Target: STAS domain-containing protein from *Jatrophihabitans*: MAASAPHEHRPAEAVPFVGVEVATLSADHLRASLRVTGTVLPSSAPMLTSVLRTHLASGRRYLRVDLAAASVTDPEVIQTLVAARRSVSALGGMLVFDNAGPRVVDAIRRATLYVRADQLTSAS
Starting design, a nanobody (both chains numbered sequentially as shown): QVQLQESGGGLVQAGDSLRLSCTTSGSTSSLYIRGWFRQAPGEEREFGASISNDGSTDYADSVKGRFTISRDNAKNTVYLQMNSLKAEDTAVYYCAAGYSLFGGRESDYDYWGQGTQVTVSS

Co-folded model of the target and the binder:
């Protein structure tokens, strides 16, 4: 029969904090899909940043982070997500947050619109 | 929400050592990258060194082997140990902190200190 994926496991040095977990759902040499579970606080946001760095260090450039089971409302944590997108984009990749709440969506839109506007004006 | 305060600058002789300190206050829990930049008179501010939460460090080629960045989490303090100082190390040194994954560029940092002068005389 078709072999199923094993139970969720951590392919890297991810260490869960109480109440927050970051799990890799799938990964290949170029892409990874992750899921965050729990309420992300300023004290736990660096764990997500570390997991993303681990995937980038492995050569991945296209990352999806599912936030359906997560709560991300703290402005400082949202800055962390925006900064992570900027970092991945600077390497020529893409970081997407699926099922993000409205504060995260608004923050990403503002950051994306600013970059596009700046690029259009810098051509002169 | 985040304030950075440099200290430890001053006038030293070429060949001397000096340690800069940067104390961070405010909402510091989610900060991931810390760094030191410097700006000599009439020049653009340039990267010196960075340290991330996992302890990874990076250095500009001009200071590699002579400068060491380190941190003391209990004191919310980052240090820059500068050895074998040269006249060309004369600059205002700025500490910086941010949320980015990496720290080699000014755009990677969200908060900046006011700077501390380091002058190396020959």
């Amino acid at each position: 029969m078709a072999a199923s994926a094993p139970h969720e496991h951590r392919p890297a040095e991810a260490v869960p904090f109480v109440g927050v977990e970051v799990a890799t759902l799938s990964a290949d040499h170029l892409r990874a899909s992750l899921r965050v579970t729990g309420t992300v606080l300023p004290s736990s946001a660096p764990m997500l940043t570390s997991v993303l760095r681990t995937h980038l260090a492995s050569g991945r450039r296209y990352l999806r982070v599912d936030l359906a089971a997560a709560s991300v409302t703290d402005p400082e944590v949202i800055q962390t997500l925006v900064a992570a997108r900027r970092s991945v984009s600077a390497l020529g990749g893409m970081l997407v947050f699926d099922n993000a709440g409205p504060r995260v969506v608004d923050a990403i839109r503002r950051a994306t619109l600013y970059v596009r506007a700046d690029q259009l004006t810098s051509a002169s | 929400q985040v304030q950075l305060q440099e200290s430890g600058g001053g006038l030293v002789q070429a060949g001397d050592s000096l340690r800069l300190s940067c104390t961070t206050s405010g909402s510091t829990s989610s900060l991931y990258i810390r760094g030191w930049f410097r700006q000599a008179p009439g020049e653009e501010r340039e990267f010196g060194a960075s340290i991330s939460n996992d302890g990874s460090t990076d250095y500009a080629d001009s200071v590699k082997g002579r400068f060491t960045i380190s941190r003391d989490n209990a004191k919310n303090t980052v240090y820059l140990q500068m050895n074998s100082l040269k006249a060309e190390d004369t600059a205002v040194y700025y500490c910086a902190a941010g949320y980015s994954l990496f720290g080699g560029r000014e755009s990677d940092y969200d908060y900046w200190g006011q700077g501390t002068q380091v002058t190396v005389s020959s």

All structures and binding outcomes here were computed, not measured, and experiments might disagree with them.

### Variant 1: Ser56Arg

The substitution Ser56Arg fell in CDR2 of the binder, where Ser56 hydrogen-bonded to the target's Arg53. For this variant, binding was expected to be about on par with that of the starting design, which stayed the running best. Arg56 packed against Arg53 but brought a like charge close to it, and the binder's Asp54 exchanged its salt bridge with Arg53 for a hydrogen bond to the target's Ser50. The added packing was probably offset by charge repulsion and the lost salt bridge.

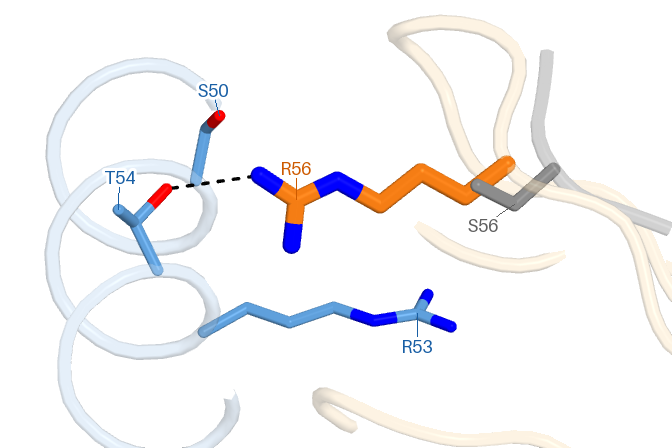
Close-up of Ser56Arg, with the old side chain in gray, the new one in orange and the target's Ser50, Arg53 and Thr54 in blue. Each close-up shows one of several predicted models, with close polar atoms joined by dashes; the text goes by what most predictions agree on, which may be fewer bonds.

### Variant 2: Ser30Gly

Ser30, in CDR1, packed on the target's Pro42 and Glu76 and hydrogen-bonded to both. It was replaced by glycine. Following Ser30Gly, the modelled complex was less stable than the running best, and the substitution was dropped. Gly30 kept only a backbone hydrogen bond to Glu76, while the binder's Tyr32 lost its hydrogen bond to Arg53. The missing side-chain contacts were a likely cost.

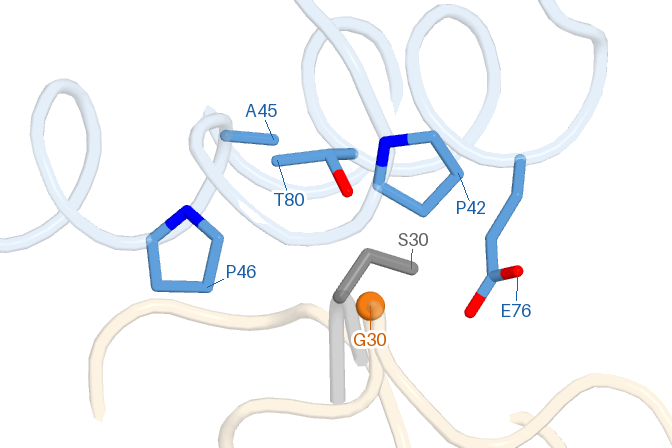
Close-up of Ser30Gly near the target's Pro42, Ala45, Pro46, Glu76 and Thr80.

### Variant 3: Thr28Arg, Ser100Tyr and Phe102Leu

Three substitutions were made together. Thr28 in CDR1 only grazed the target's Glu76. In CDR3, Ser100 hydrogen-bonded to Arg86 and Phe102 packed on Leu56 and Leu91. With all three in place, predicted binding went down sharply, so the running best stood. None of the new side chains could be placed reliably against the target, and the result cannot be assigned to any one of them.

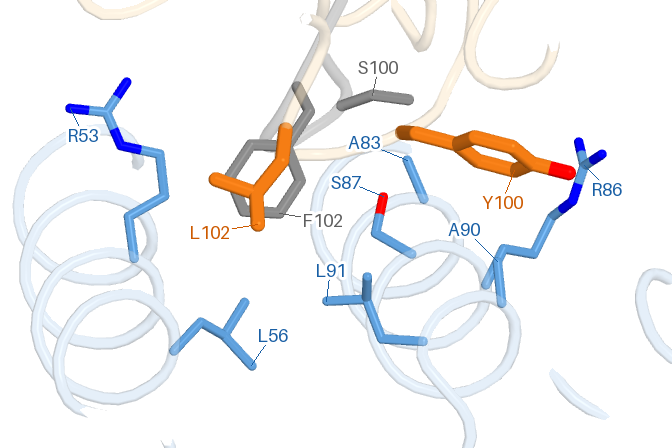
Close-up of Ser100Tyr and Phe102Leu near the target's Arg53, Leu56, Ala83, Arg86, Ser87, Ala90 and Leu91.

### Variant 4: Ser100Gly

This substitution removed the side chain of Ser100, and with it the hydrogen bond to the target's Arg86. Predicted target engagement was improved relative to the running best, and Ser100Gly was carried forward. Gly100 made only slight contact with Ala83 and Ser87, but the binder's Asp110 now formed a salt bridge with Arg86. That pairing of opposite charges may have more than repaid the lost hydrogen bond.

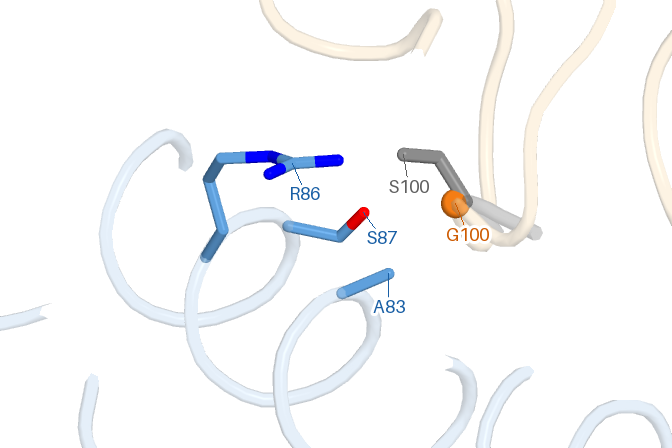
Close-up of Ser100Gly near the target's Ala83, Arg86 and Ser87.

### Variant 5: Leu101Ile

Leu101, in CDR3, packed on the target's Thr49, Leu52, Leu56, Ala84 and Ser87, and its backbone hydrogen-bonded to Arg53 and Ser87. For the Leu101Ile variant, binding was expected to be stronger than the running best's, and isoleucine was retained. Ile101 kept all of these contacts and also packed on Arg53. Some packing by the binder's Ser29, Ser30 and Tyr99 was lost, however, so the contacts only partly explain the gain.

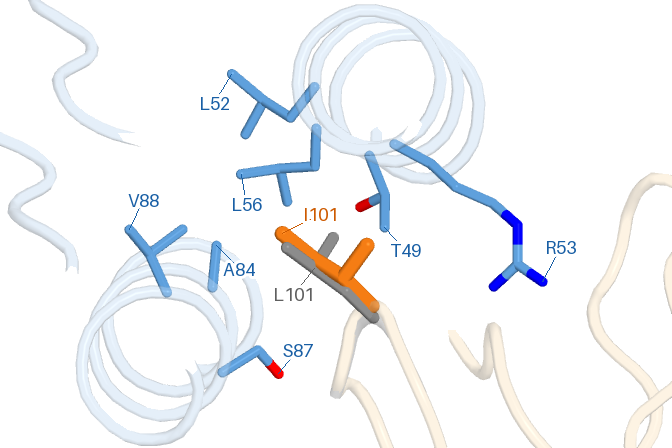
Close-up of Leu101Ile near the target's Thr49, Leu52, Arg53, Leu56, Ala84, Ser87 and Val88.

### Variant 6: Ser30Thr, Asp54Asn and Phe102Ser

Before these substitutions, Ser30 packed on the target's Pro42 and hydrogen-bonded to Glu76, Asp54 lay at the edge of contact with Arg53, and Phe102 packed on Arg53, Leu56 and Leu91. Following the triple change, the modelled complex was far less stable, and the running best was kept. Thr30 preserved its predecessor's contacts and added packing on Glu76, and Asn54 stayed marginal. Ser102, by contrast, reached little beyond Ser87, and Tyr32 lost much of its packing. The missing aromatic ring at 102 is a plausible contributor, though it was not isolated.

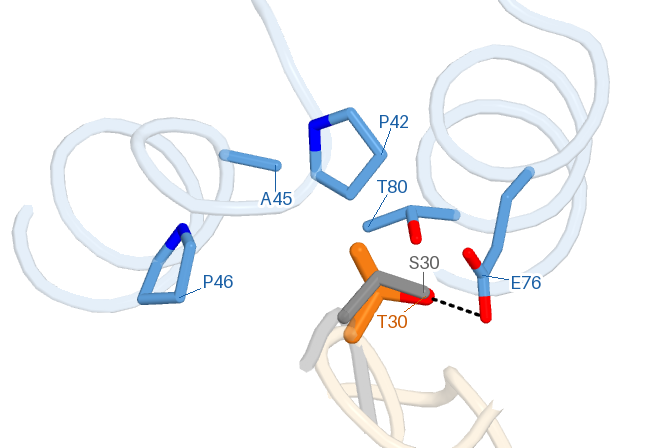
Close-up of Ser30Thr near the target's Pro42, Ala45, Pro46, Glu76 and Thr80.

### Variant 7: Tyr32Gln

Tyr32, in CDR1, packed on the target's Pro46, Thr49, Ser50 and Arg53. When it was changed to glutamine, predicted binding to the target went down by a large margin, and tyrosine remained in the running best. Gln32 had no dependable position at the interface. A polar side chain without an aromatic ring was probably a poor substitute for tyrosine's broad packing surface.

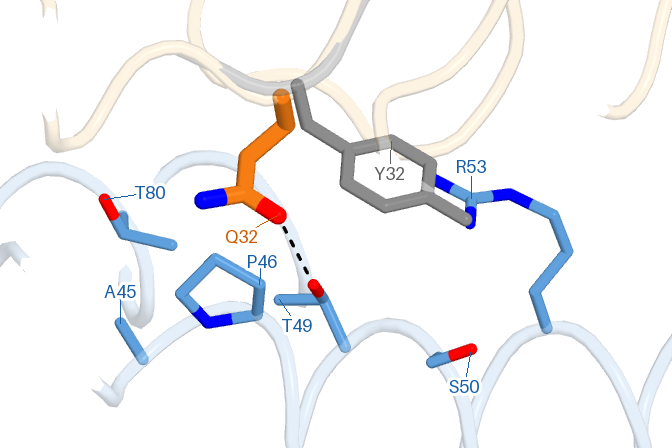
Close-up of Tyr32Gln near the target's Ala45, Pro46, Thr49, Ser50, Arg53 and Thr80.

### Variant 8: Ser30Gly, Tyr99Arg and Ile101Phe

This variant changed Ser30, which touched the target's Pro42 and Glu76; Tyr99, which packed on and hydrogen-bonded to Gln79; and Ile101, which sat among Thr49, Leu52, Arg53, Leu56, Ala84 and Ser87. Predicted target engagement was greatly reduced relative to the running best, which was left as it was. No trustworthy arrangement emerged for the new residues, so their separate effects remain unknown.

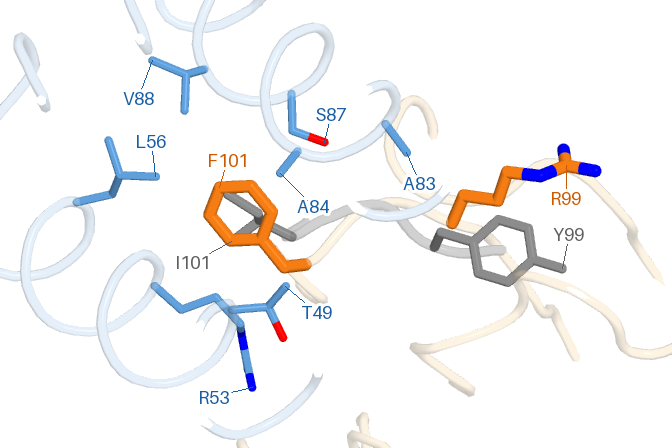
Close-up of Ile101Phe and Tyr99Arg near the target's Thr49, Arg53, Leu56, Ala83, Ala84, Ser87 and Val88.

### Variant 9: Ile101Thr

Here Ile101 alone was replaced, by threonine, at the same packing site against the target. For the Ile101Thr variant, binding was expected to be far weaker than the running best's, and isoleucine was kept. Thr101 held both backbone hydrogen bonds and added one to Ser87, but its packing shrank to Thr49 and Leu56. The extra polar contact probably did not make up for the lost hydrophobic packing.

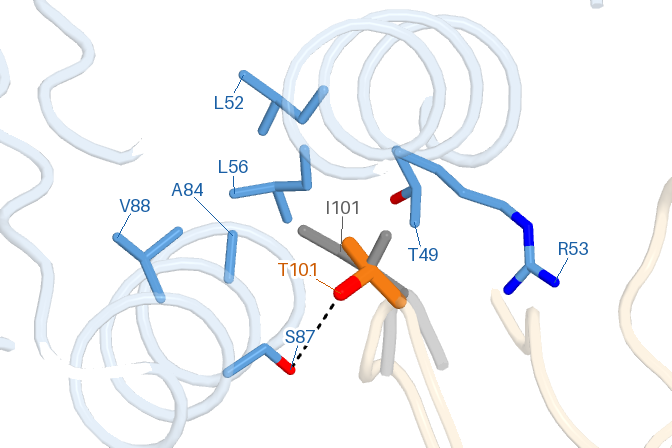
Close-up of Ile101Thr near the target's Thr49, Leu52, Arg53, Leu56, Ala84, Ser87 and Val88.

### Variant 10: Tyr32Ser

Tyr32 was substituted again, this time by serine, in place of the ring that packed on the target's Pro46, Thr49, Ser50 and Arg53. Following Tyr32Ser, the modelled complex was less stable, and the running best did not change. Ser32 packed on Thr49 alone, and this loss of contact surface likely accounts for the drop.

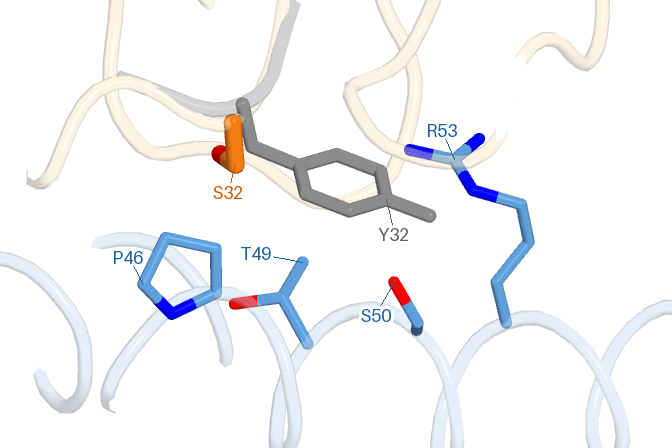
Close-up of Tyr32Ser near the target's Pro46, Thr49, Ser50 and Arg53.

### Variant 11: Gly100Lys

Gly100, in CDR3, made only light contact with the target's Thr49, Ala83 and Ser87. With lysine there instead, predicted binding went down severely, and glycine was retained. Lys100 could not be positioned with confidence. A long side chain was probably hard to fit where glycine sat close to the target.

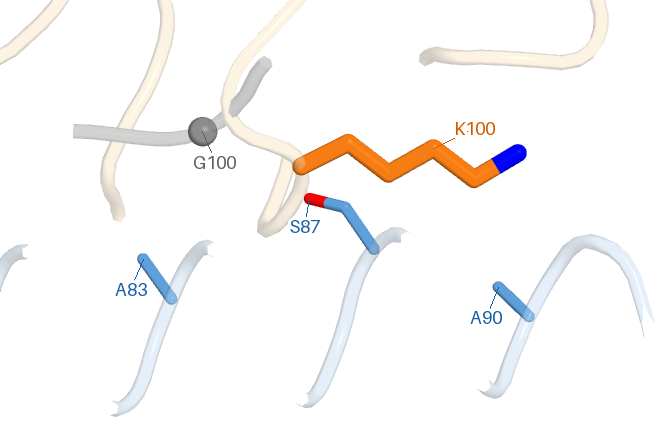
Close-up of Gly100Lys near the target's Ala83, Ser87 and Ala90.

### Variant 12: Asp54Gln, Ser56Tyr and Tyr99Gln

Two of these substitutions were in CDR2, where Asp54 and Ser56 both lay at the margin of the target's Arg53. The third replaced Tyr99, which packed on and hydrogen-bonded to Gln79. Predicted target engagement was far below that of the running best, and none of the three was adopted. The new side chains had no well-defined contacts, so the cause cannot be narrowed down.

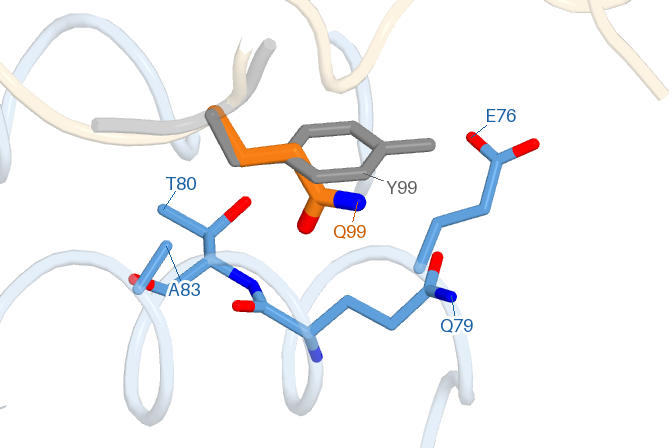
Close-up of Tyr99Gln, laid onto the earlier design's pose, near the target's Glu76, Gln79, Thr80 and Ala83.

### Variant 13: Ser52Gly, Tyr99Asn and Gly100Ser

Ser52 had slight contact with the target's Arg53, Tyr99 engaged Gln79, and Gly100 lay near Thr49, Ala83 and Ser87. For this triple variant, which restored the original serine at 100, binding was expected to be much weaker than the running best's. The running best was unchanged. The model gave no reliable contacts for the altered residues, and the loss cannot be divided among them.

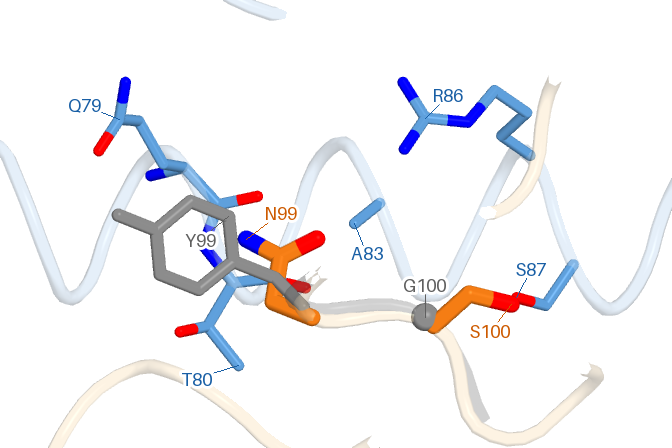
Close-up of Tyr99Asn and Gly100Ser, laid onto the earlier design's pose, near the target's Gln79, Thr80, Ala83, Arg86 and Ser87.

### Variant 14: Ser30Ile

Ser30 packed on the target's Pro42 and hydrogen-bonded to Glu76 before it was replaced by isoleucine. Following Ser30Ile, the modelled complex was far less stable, and serine stayed in the running best. Ile30 had no clear placement. A bulky hydrophobic side chain was likely a poor match for the charged Glu76.

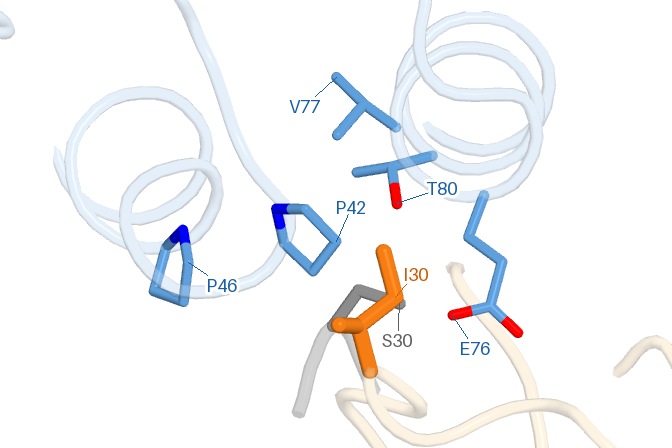
Close-up of Ser30Ile near the target's Pro42, Pro46, Glu76, Val77 and Thr80.

### Variant 15: Gly100Asp

This substitution put a negative charge at Gly100, the residue lightly touching the target's Thr49, Ala83 and Ser87. Predicted binding went down by a large margin, and the running best kept its glycine. Asp100 had no settled position, even with the positively charged Arg86 nearby. Because lysine had also fared badly here, added size is a likelier problem than the sign of the charge.

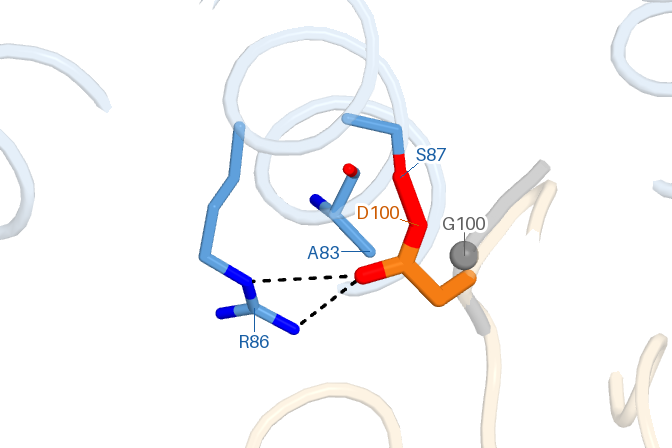
Close-up of Gly100Asp near the target's Ala83, Arg86 and Ser87.

### Variant 16: Ser27Phe, Ser30Gly and Ser56Arg

In CDR1, Ser27 hydrogen-bonded to the target's Glu76, and Ser30 touched both Pro42 and Glu76. In CDR2, Ser56 barely met Arg53. Predicted target engagement was improved relative to the running best, and all three substitutions were carried forward. Phe27 made no steady contact, and Gly30 kept a backbone hydrogen bond to Glu76. Arg56 hydrogen-bonded to Ser50 and Thr54 and packed on Arg53 despite the like charge. These new polar contacts may have helped, but no single substitution can be credited.

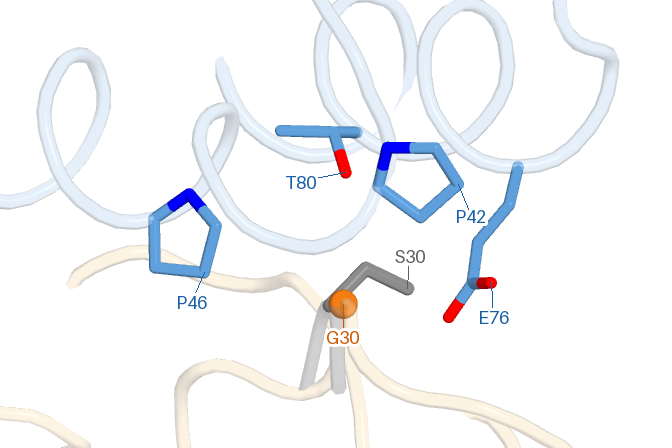
Close-up of Ser30Gly near the target's Pro42, Pro46, Glu76 and Thr80.

### Variant 17: Tyr32Ser

Tyr32Ser was tried once more, now in the updated design, where Tyr32 still packed on the target's Pro46, Thr49, Ser50 and Arg53. For this variant, binding was expected to be weaker than the running best's, and tyrosine stayed. Ser32 again packed only on Thr49. The binder's Asn53 gained hydrogen bonds to Ser50 and Arg53, but Arg56 lost its own to Ser50. The smaller side chain probably left too little packing.

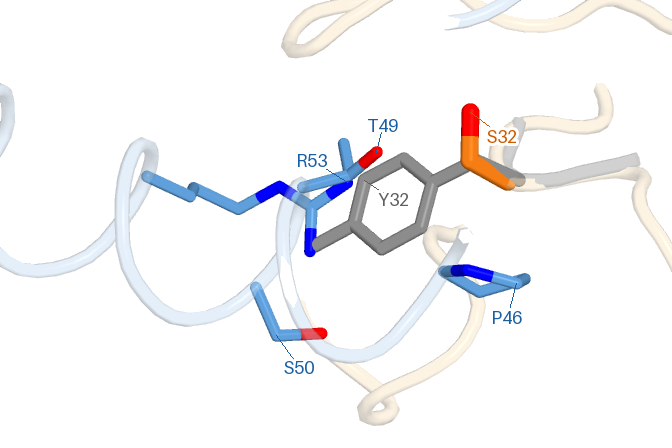
Close-up of Tyr32Ser near the target's Pro46, Thr49, Ser50 and Arg53.

### Final design

The overall best was the design carrying Ser27Phe, Ser30Gly, Ser56Arg, Ser100Gly and Leu101Ile, with predicted binding far stronger than the starting design's.

Final design: QVQLQESGGGLVQAGDSLRLSCTTSGFTSGLYIRGWFRQAPGEEREFGASISNDGRTDYADSVKGRFTISRDNAKNTVYLQMNSLKAEDTAVYYCAAGYGIFGGRESDYDYWGQGTQVTVSS

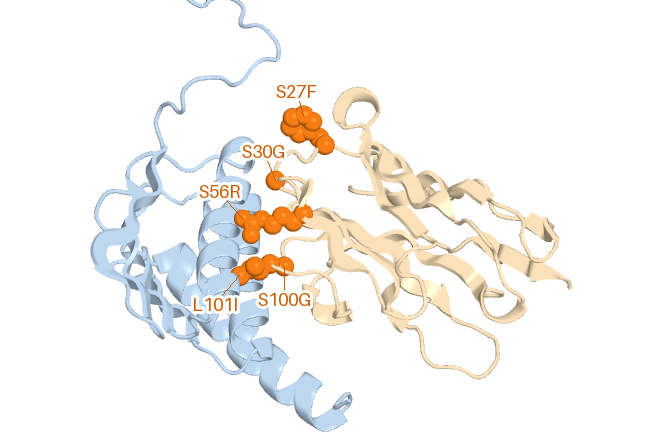
The whole final complex, with the target in pale blue, the binder in pale orange and the side chains that differ from the start as orange spheres.

### What this target wants from a binder

The predictions favored a hydrophobic CDR3 contact flanked by polar and charged ones. At binder position 101, an aliphatic side chain suited the surface around the target's Thr49, Leu56 and Ala84. Isoleucine was preferred to leucine, and threonine was strongly disfavored. At 32, tyrosine was favored for its broad packing on Pro46, Thr49, Ser50 and Arg53; serine and glutamine both fell short.

Position 100 favored glycine. Lysine and aspartate were each strongly disfavored there, so side chains larger than the original serine are best avoided. At 30, a small residue able to hydrogen-bond to Glu76 looked suitable, and isoleucine did not. Glycine lost ground alone but was accepted alongside Ser27Phe and Ser56Arg. Arginine at 56 was neutral by itself and part of an improvement in that same combination, so its value probably depends on context.

Tyr99 and Phe102 appear worth keeping for their packing on Gln79 and on Leu56 and Leu91, respectively, but they were replaced only in combinations, so the evidence is indirect. Acidic residues facing the target's arginines also look useful: in the final model, Asp58 paired with Arg53 and Asp110 with Arg86, although neither was tested by substitution.